Engineer: The target is the regulatory protein RecX from Eubacteriales.

Target sequence: MPGEEFRRAREKAYRLLACRPRSTAEIFCRLQRCGFAEPVIQEVLSFLQEYGLVDDRAFARDWVNWRLSANPRGREGLFRELRARGVSREVIAETLEELDDGKEYATALSLAQKKVGREGAAYPRHKLAAFLRRRGFSPEIIYRVCQSLSVGNCLDI

Starting binder: RRREKLRRRFRELFDLYAAHGYGLDEEEYDEIAAEIFSDDLDDDEVLNEIEAFHSFAASFLEARGRTGFEDEAERIIRAARAA

Predicted complex (target, then binder):
């Protein structure tokens, strides 16, 4: 009877997915913490994937769309977040390939404008750079943003 | 402090949605709260995360025919915005 532990694990996975979208790795970790045997967890994951109930490509796409609408990040930040969710590098690369470089710069500029606020060019450059770096923007984008806003050349000194 | 007020409002919101079938246990709370209240986020960004949680949870429950959370959820979100 392959049934009892598999059925309990599958029921738990159903409840997890009913709450919100999850990656394959997130489901695995939760089922493991519940004490299900790894072979049973793999059977449940194979079932969920076969029936399209979990899909890491769809998860990554939805995560990026959600992240950019909530608290935007640069590509490096998005990569780190998706890796933390257990999404493969290949799936992440596919998902991030659709983001264009101009949009990433515009996002960084918008965040920077909000962060500097009324201080404008008086805002310390090193503080703005650190803020953008923590949000996963490249040094090149950070440099361009600081130059566009004329931040910090006179005041950082 | 604003961060503490936001954490309290998120706890209320999570408990509300958990009572209506979203995010059912403390392990879920711990995972979501760690993401929302990351040291990397400032208070405005934390509020944005709380509002995103609200939007996703409400959409999921509405798609499943669940109701009765809307007025209290809006009250909690207004309080979070005012924090």
């Amino acid at each position: 009877m392959p049934g009892e532990e598999f059925r309990r694990a599958r029921e738990k996975a159903y409840r997890l997915l009913a709450c919100r979208p999850r990656s394959t790795a997130e489901i695995f970790c939760r089922l493991q913490r519940c004490g299900f045997a790894e072979p049973v967890i793999q059977e449940v994951l194979s079932f969920l994937q076969e029936y399209g109930l979990v899909d890491d490509r769809a998860f990554a796409r939805d995560w990026v769309n959600w992240r950019l609408s909530a608290n935007p990040r640069g590509r490096e930040g998005l990569f780190r977040e998706l890796r933390a969710r257990g999404v493969s590098r290949e799936v992440i690369a596919e998902t991030l390939e659709e983001l264009d470089d101009g949009k990433e710069y515009a996002t960084a500029l918008s965040l920077a404008q909000k962060k500097v606020g009324r201080e404008g060019a008086a805002y310390p450059r090193h503080k703005l750079a650190a803020f953008l770096r923590r949000r996963g923007f490249s040094p090149e984008i950070i440099y361009r943003v600081c130059q566009s806003l004329s931040v910090g050349n006179c005041l950082d000194i | 402090r604003r961060r503490e007020k936001l954490r309290r409002r998120f706890r209320e919101l999570f408990d509300l949605y958990a009572a209506h079938g979203y995010g059912l246990d403390e392990e879920e709370y711990d995972e979501i709260a760690a993401e929302i209240f990351s040291d990397d986020l400032d208070d405005d960004e934390v509020l944005n995360e709380i509002e995103a949680f609200h939007s996703f949870a409400a959409s999921f429950l509405e798609a499943r025919g669940r109701t009765g959370f809307e007025d209290e959820a809006e009250r909690i979100i207004r309080a979070a915005r005012a924090a």

Analyst: All structures here are computed, so every effect on binding is a prediction rather than a measurement.

Engineer: The binder's Glu31, in helix 2, forms salt bridges with the target's Arg30 and Arg33. Would changing glutamate 31 to aspartate compromise the hold?

Analyst: Unlikely; the predicted hold stays about the same. The shorter acid only grazes Arg33, so those bridges seem dispensable. Glutamate stays.

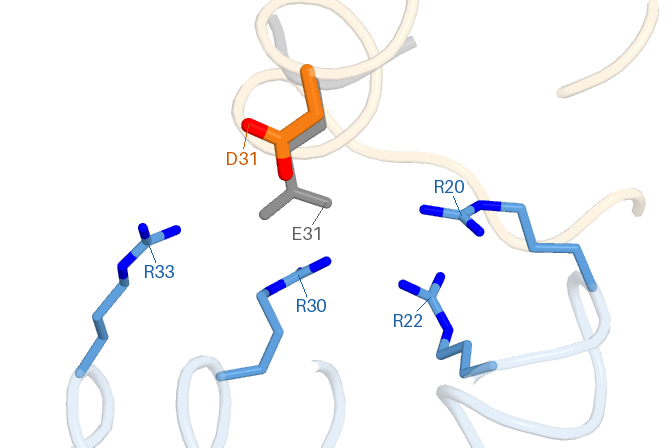
Glutamate 31 to aspartate, with the old side chain gray, the new one orange, and target residues including Arg30 and Arg33 blue. Here and below, any dashes link polar atoms that lie close in one sampled model; only those that persist from model to model count as bonds in the text.

Engineer: Glu49, in binder helix 3, pairs with the target's Arg67 and hydrogen-bonds to its Asn71. Does glutamate 49 to aspartate improve complementarity?

Analyst: No, predicted binding is essentially unchanged. Aspartate keeps the Asn71 bond but loses Arg67, apparently at little cost. The edit is not kept.

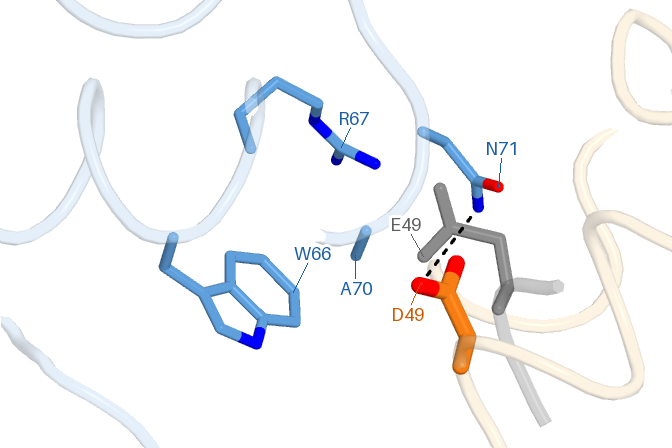
Glutamate 49 to aspartate, with target Arg67 and Asn71.

Engineer: Glu27, in binder helix 2, lies against the target's Arg30 and bridges to it and Arg33. Comment on whether glutamate 27 to lysine favours binding.

Analyst: It disfavours predicted binding and is dropped. No reliable pose emerges, plausibly because a positive charge now faces arginines.

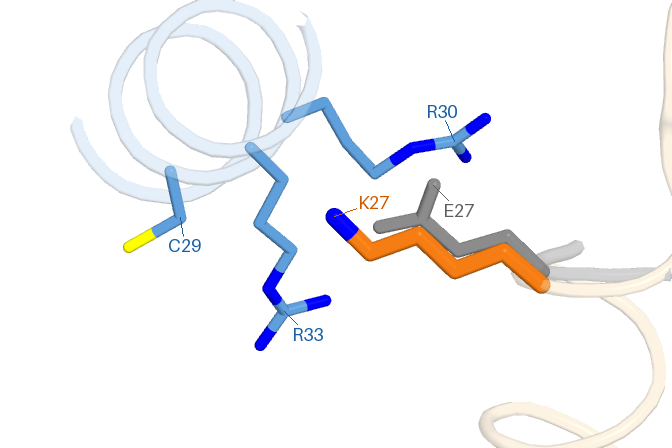
Glutamate 27 to lysine, overlaid on the earlier pose, with target Arg30 and Arg33.

Engineer: Binder Glu45, in helix 3, pairs with the target's Arg73 and Arg135, and touches its Asn71 through packing and a backbone hydrogen bond. Is the glutamate 45 to lysine variant worse than the running best?

Analyst: Yes, it is predicted to be worse, so glutamate remains. The variant's placement is uncertain; lysine probably turns attraction to this basic patch into repulsion.

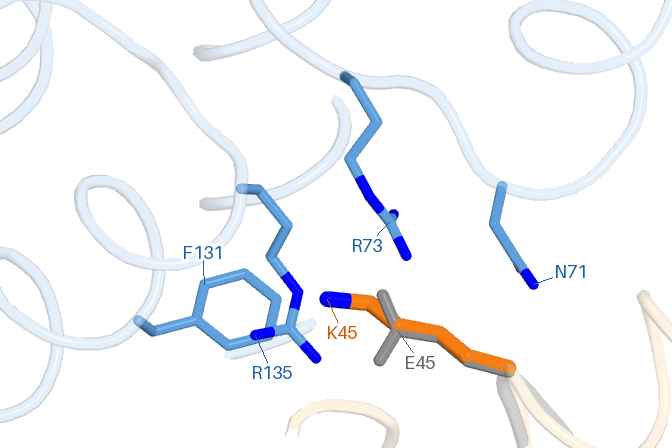
Glutamate 45 to lysine, overlaid on the earlier pose, with target Asn71, Arg73 and Arg135.

Engineer: Glu28, in binder helix 2, bridges the target's Arg22 and Arg30. Is binding preserved with glutamate 28 to alanine?

Analyst: No, predicted binding is reduced, with no dependable pose. Alanine cannot pair with arginine, which suggests this acid matters. The starting design remains the running best.

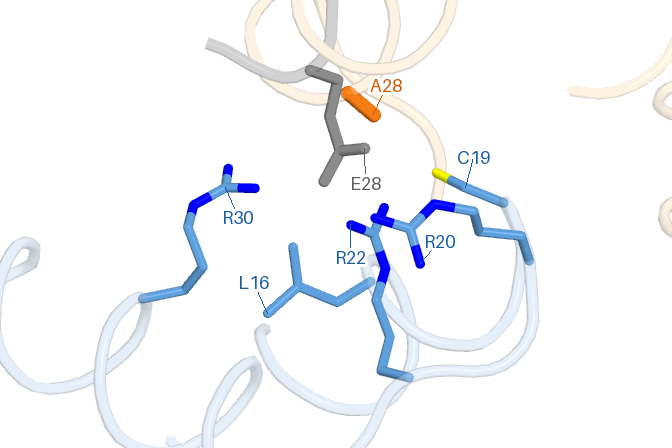
Glutamate 28 to alanine, with target Arg22 and Arg30.

Engineer: Ser38, in a binder loop, makes no consistent target contact. How would serine 38 to proline change engagement?

Analyst: It strengthens predicted engagement and becomes the running best. Proline makes no lasting contact either, but binder Asp40 gains packing and a backbone hydrogen bond with target Arg134, and binder Glu27 settles against target Arg33. Bridges to the target's Lys12 from Asp25, and to its Arg30 from Glu31, disappear. Proline may act indirectly by stiffening the loop.

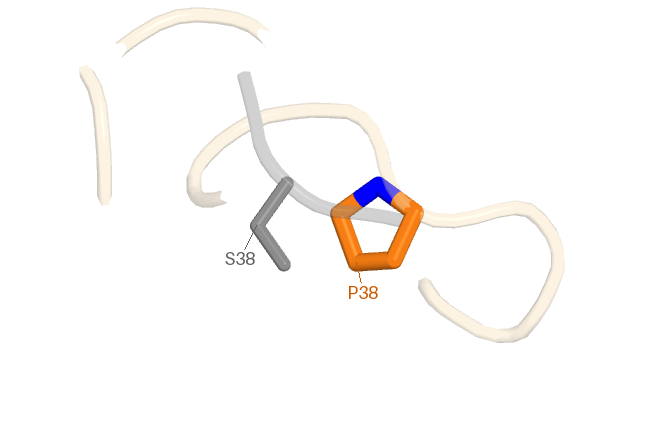
Serine 38 to proline, with no target residue near enough to draw.

Engineer: Phe60, in binder helix 3, rests on the target's Ala18, Cys19, Arg20 and Pro21. Would phenylalanine 60 to tyrosine compromise the hold?

Analyst: Yes, it likely does, so phenylalanine stays. Tyrosine packs only on Ala18 and Cys19, and the binder's new contacts through Glu27 and Asp40 partly vanish. The added hydroxyl may fit poorly here.

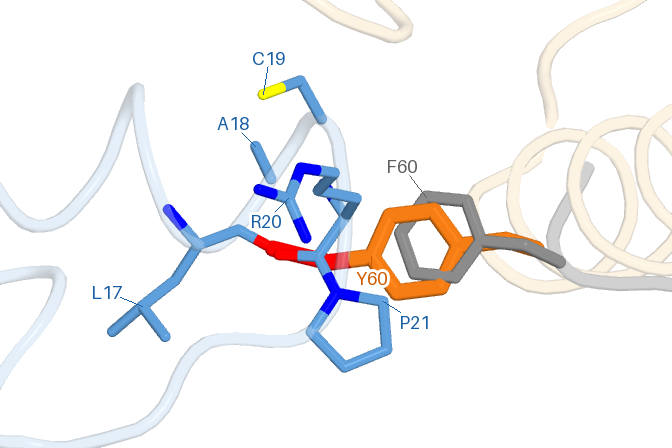
Phenylalanine 60 to tyrosine, with target Ala18, Cys19, Arg20 and Pro21.

Engineer: Binder Glu45 now bridges the target's Lys115, Arg134 and Arg135 and leans on its Phe131. Does glutamate 45 to alanine improve complementarity?

Analyst: No, predicted binding worsens sharply, and the edit is dropped. No convincing pose is found. Together with the lysine variant, this suggests the position needs a negative charge.

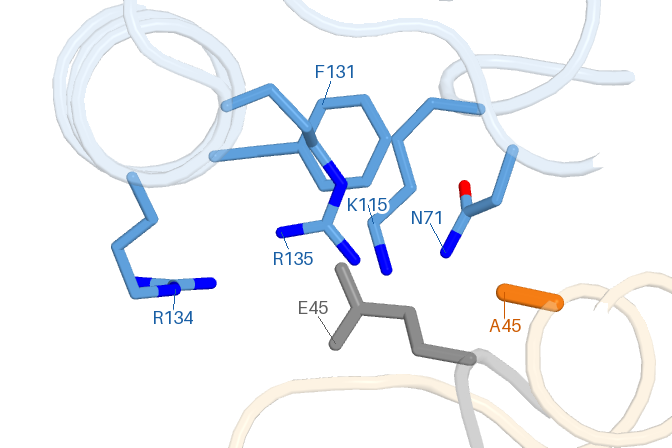
Glutamate 45 to alanine, with target Lys115, Phe131, Arg134 and Arg135.

Engineer: Asp25, in the binder loop before helix 2, pairs with target Arg30. Comment on whether aspartate 25 to serine favours binding.

Analyst: It strongly disfavours predicted binding and leaves the pose uncertain. Neutral serine cannot replace what is probably an anchoring salt bridge. Aspartate stays.

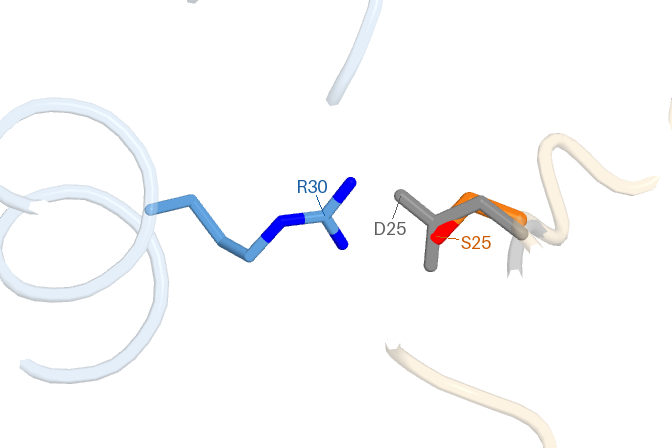
Aspartate 25 to serine, overlaid on the earlier pose, with target Arg30.

Engineer: Leu24, in that same loop, just brushes target Arg20. Is the leucine 24 to aspartate variant worse than the running best?

Analyst: No, it is predicted to be better and is carried forward. Aspartate only grazes target Cys19, but binder Gly23 gains a backbone-to-backbone hydrogen bond with that cysteine. Binder Glu27 packs on target Arg30, while binder Asp40 lets go of target Arg134. An acid may suit these basic surroundings better than a little-used hydrophobic group.

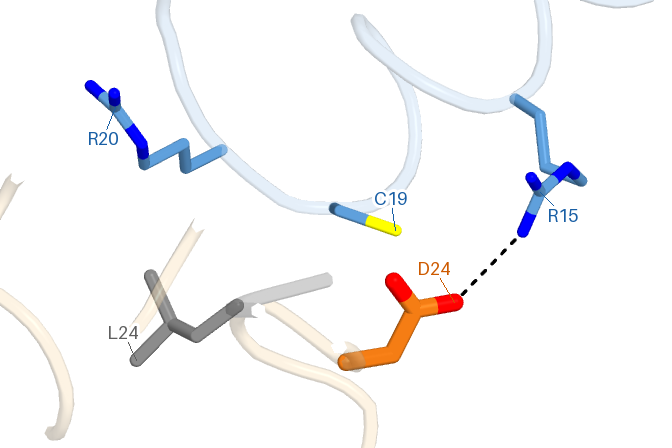
Leucine 24 to aspartate, with target Arg15, Cys19 and Arg20.

Engineer: Ser55, in binder helix 3, lightly touches the target's Trp66 and Ala70. Is binding preserved with serine 55 to threonine?

Analyst: Preserved and greatly improved, by prediction, making this the running best. Threonine hydrogen-bonds to Trp66, perhaps because its extra methyl holds the hydroxyl in a useful orientation.

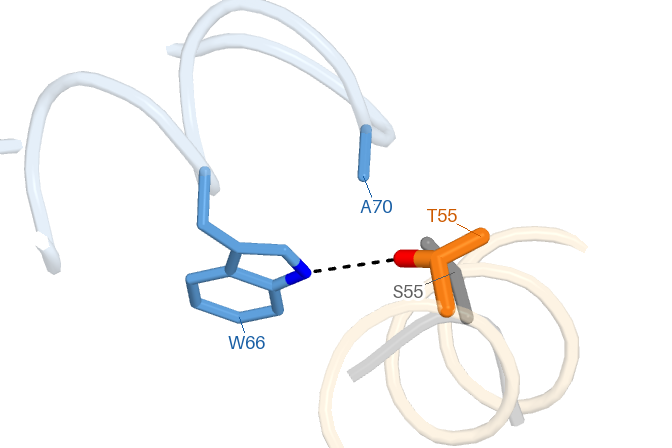
Serine 55 to threonine, with target Trp66 and Ala70.

Engineer: Here binder Glu45 packs on target Phe131 and pairs with target Arg134. How would glutamate 45 to aspartate change engagement?

Analyst: It strengthens predicted engagement and joins the running best. Aspartate trades those contacts for a bridge to target Arg135. Unlike lysine or alanine, it keeps the negative charge, though the contacts don't explain why shorter is better.

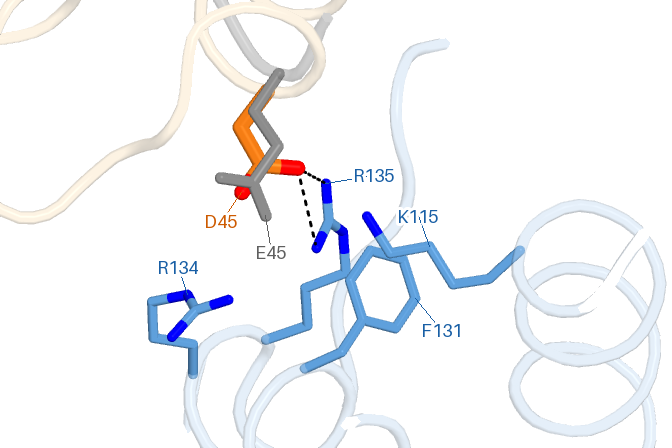
Glutamate 45 to aspartate, with target Phe131, Arg134 and Arg135.

Engineer: Tyr22, in a binder loop, lies against target Arg20. Would tyrosine 22 to valine compromise the hold?

Analyst: Yes, the predicted hold is much weaker, so tyrosine stays. Valine merely skims target Cys19, and binder Phe56 shifts from the target's Pro21 and Trp63 to its Arg20. A small branched side chain probably cannot replace a ring against arginine.

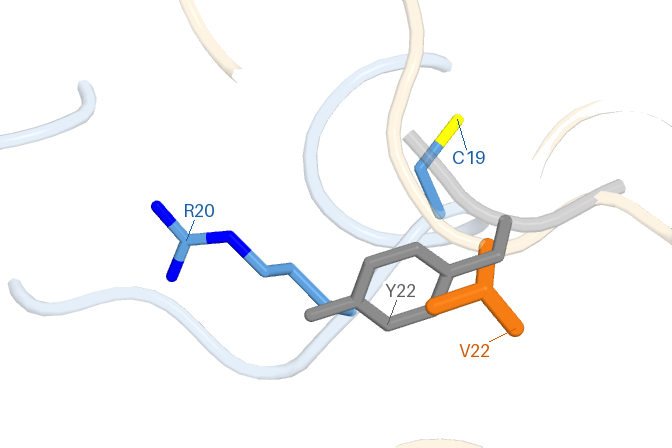
Tyrosine 22 to valine, with target Cys19 and Arg20.

Engineer: At that same Arg20 contact, does tyrosine 22 to histidine improve complementarity?

Analyst: No, predicted binding worsens, though less than with valine, and the edit is dropped. Histidine still packs on target Arg20, but its smaller, more polar ring may be a poorer partner.

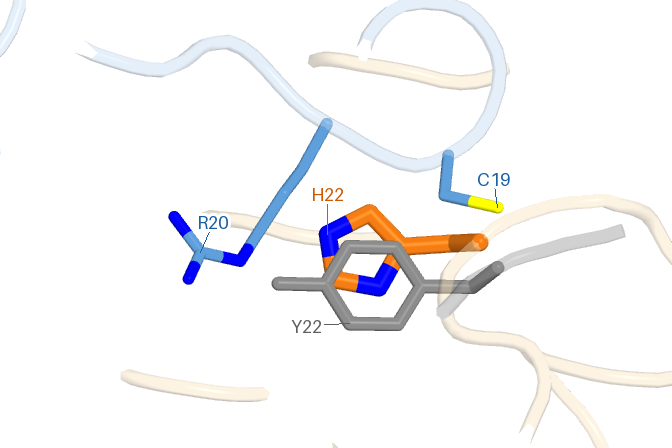
Tyrosine 22 to histidine, with target Cys19 and Arg20.

Engineer: Comment on whether tyrosine 22 to asparagine, again opposite target Arg20, favours binding.

Analyst: It heavily disfavours predicted binding and is not kept. Asparagine hardly reaches target Ala18, and the binder loses the bond from Gly23 to target Cys19 and the bridge from Asp42 to target Lys115. The series points to a need for a large aromatic ring.

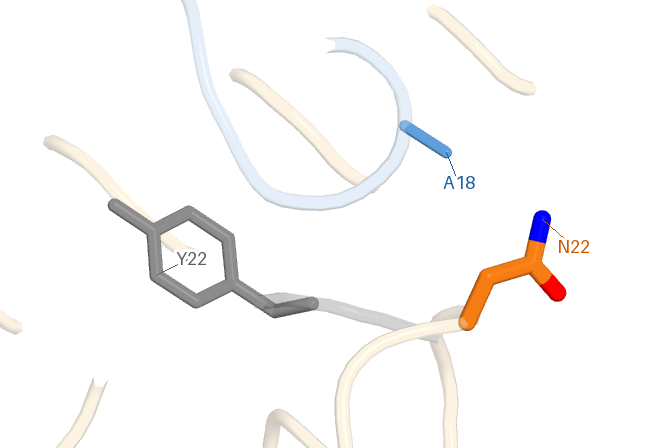
Tyrosine 22 to asparagine, with the old binder overlaid on the new pose, near target Ala18.

Engineer: Binder Phe60 still covers the target from Ala18 to Pro21. In this background, is the phenylalanine 60 to tyrosine variant worse than the running best?

Analyst: Yes, it is again predicted to be worse, and phenylalanine stays. This time tyrosine keeps the packing and hydrogen-bonds to the target backbone at Leu17, Ala18 and Arg20, while binder Glu31 loses target Arg30. The new bonds may not repay the cost of stripping water from the hydroxyl.

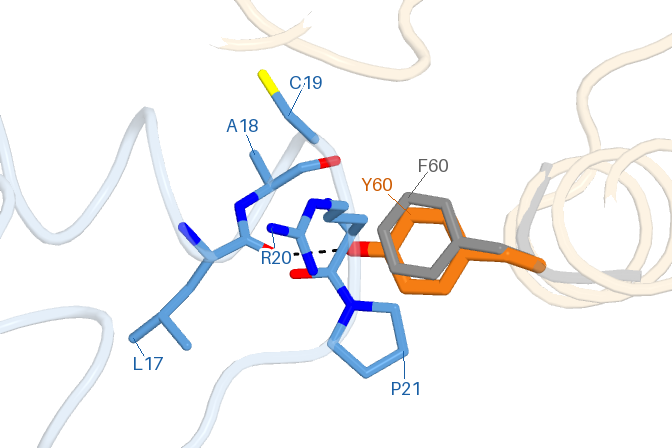
Phenylalanine 60 to tyrosine, with the target stretch from Leu17 to Pro21.

Engineer: Phe56, in binder helix 3, packs against the target's Pro21, Trp63 and Trp66. Is binding preserved with phenylalanine 56 to leucine?

Analyst: Yes, predicted binding is essentially preserved. Leucine retains only Trp66, which may be enough here. The running best is unchanged.

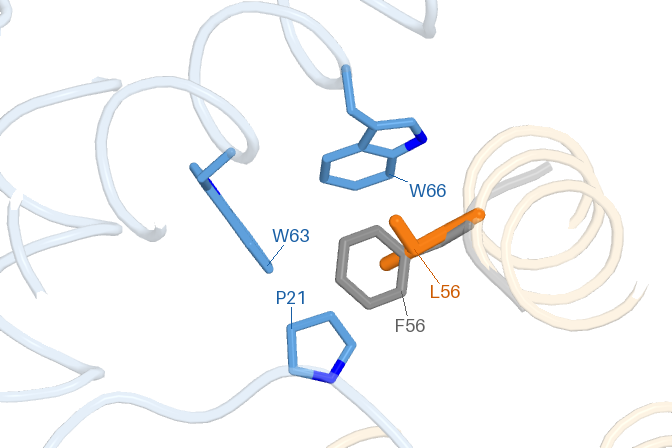
Phenylalanine 56 to leucine, with target Pro21, Trp63 and Trp66.

Engineer: Which design is best overall?

Analyst: The one combining serine 38 to proline, leucine 24 to aspartate, serine 55 to threonine and glutamate 45 to aspartate. It is predicted to bind far better than the start, with a confidently modelled interface in which binder Asp24 pairs with the target's Lys12 and Arg30.

Final binder: RRREKLRRRFRELFDLYAAHGYGDDEEEYDEIAAEIFPDDLDDDDVLNEIEAFHTFAASFLEARGRTGFEDEAERIIRAARAA

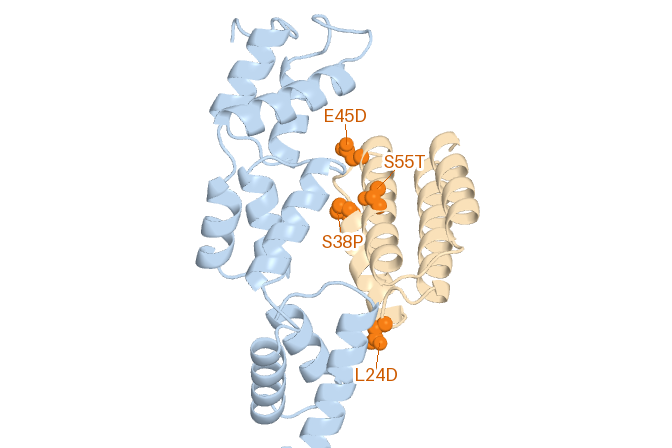
The final complex, with the target pale blue, the binder pale orange, and side chains that differ from the start as orange spheres.

Engineer: What does this target want from a binder?

Analyst: The predictions favour acids facing its basic patches: binder Asp24, Asp25, Glu27 and Glu28 around target Arg30 and Arg33, and binder Asp45 at target Arg135. They also favour the binder's Tyr22 against target Arg20, its Phe60 over the target's Ala18 to Pro21, its Thr55 bonding to target Trp66, and proline at loop position 38. Binder positions 31 and 49 tolerate a shorter acid, and 56 accepts leucine.

They argue against lysine at 27 or 45, removing the charge at 25, 28 or 45, smaller side chains at 22, and a hydroxyl on the ring at 60, even when it makes hydrogen bonds.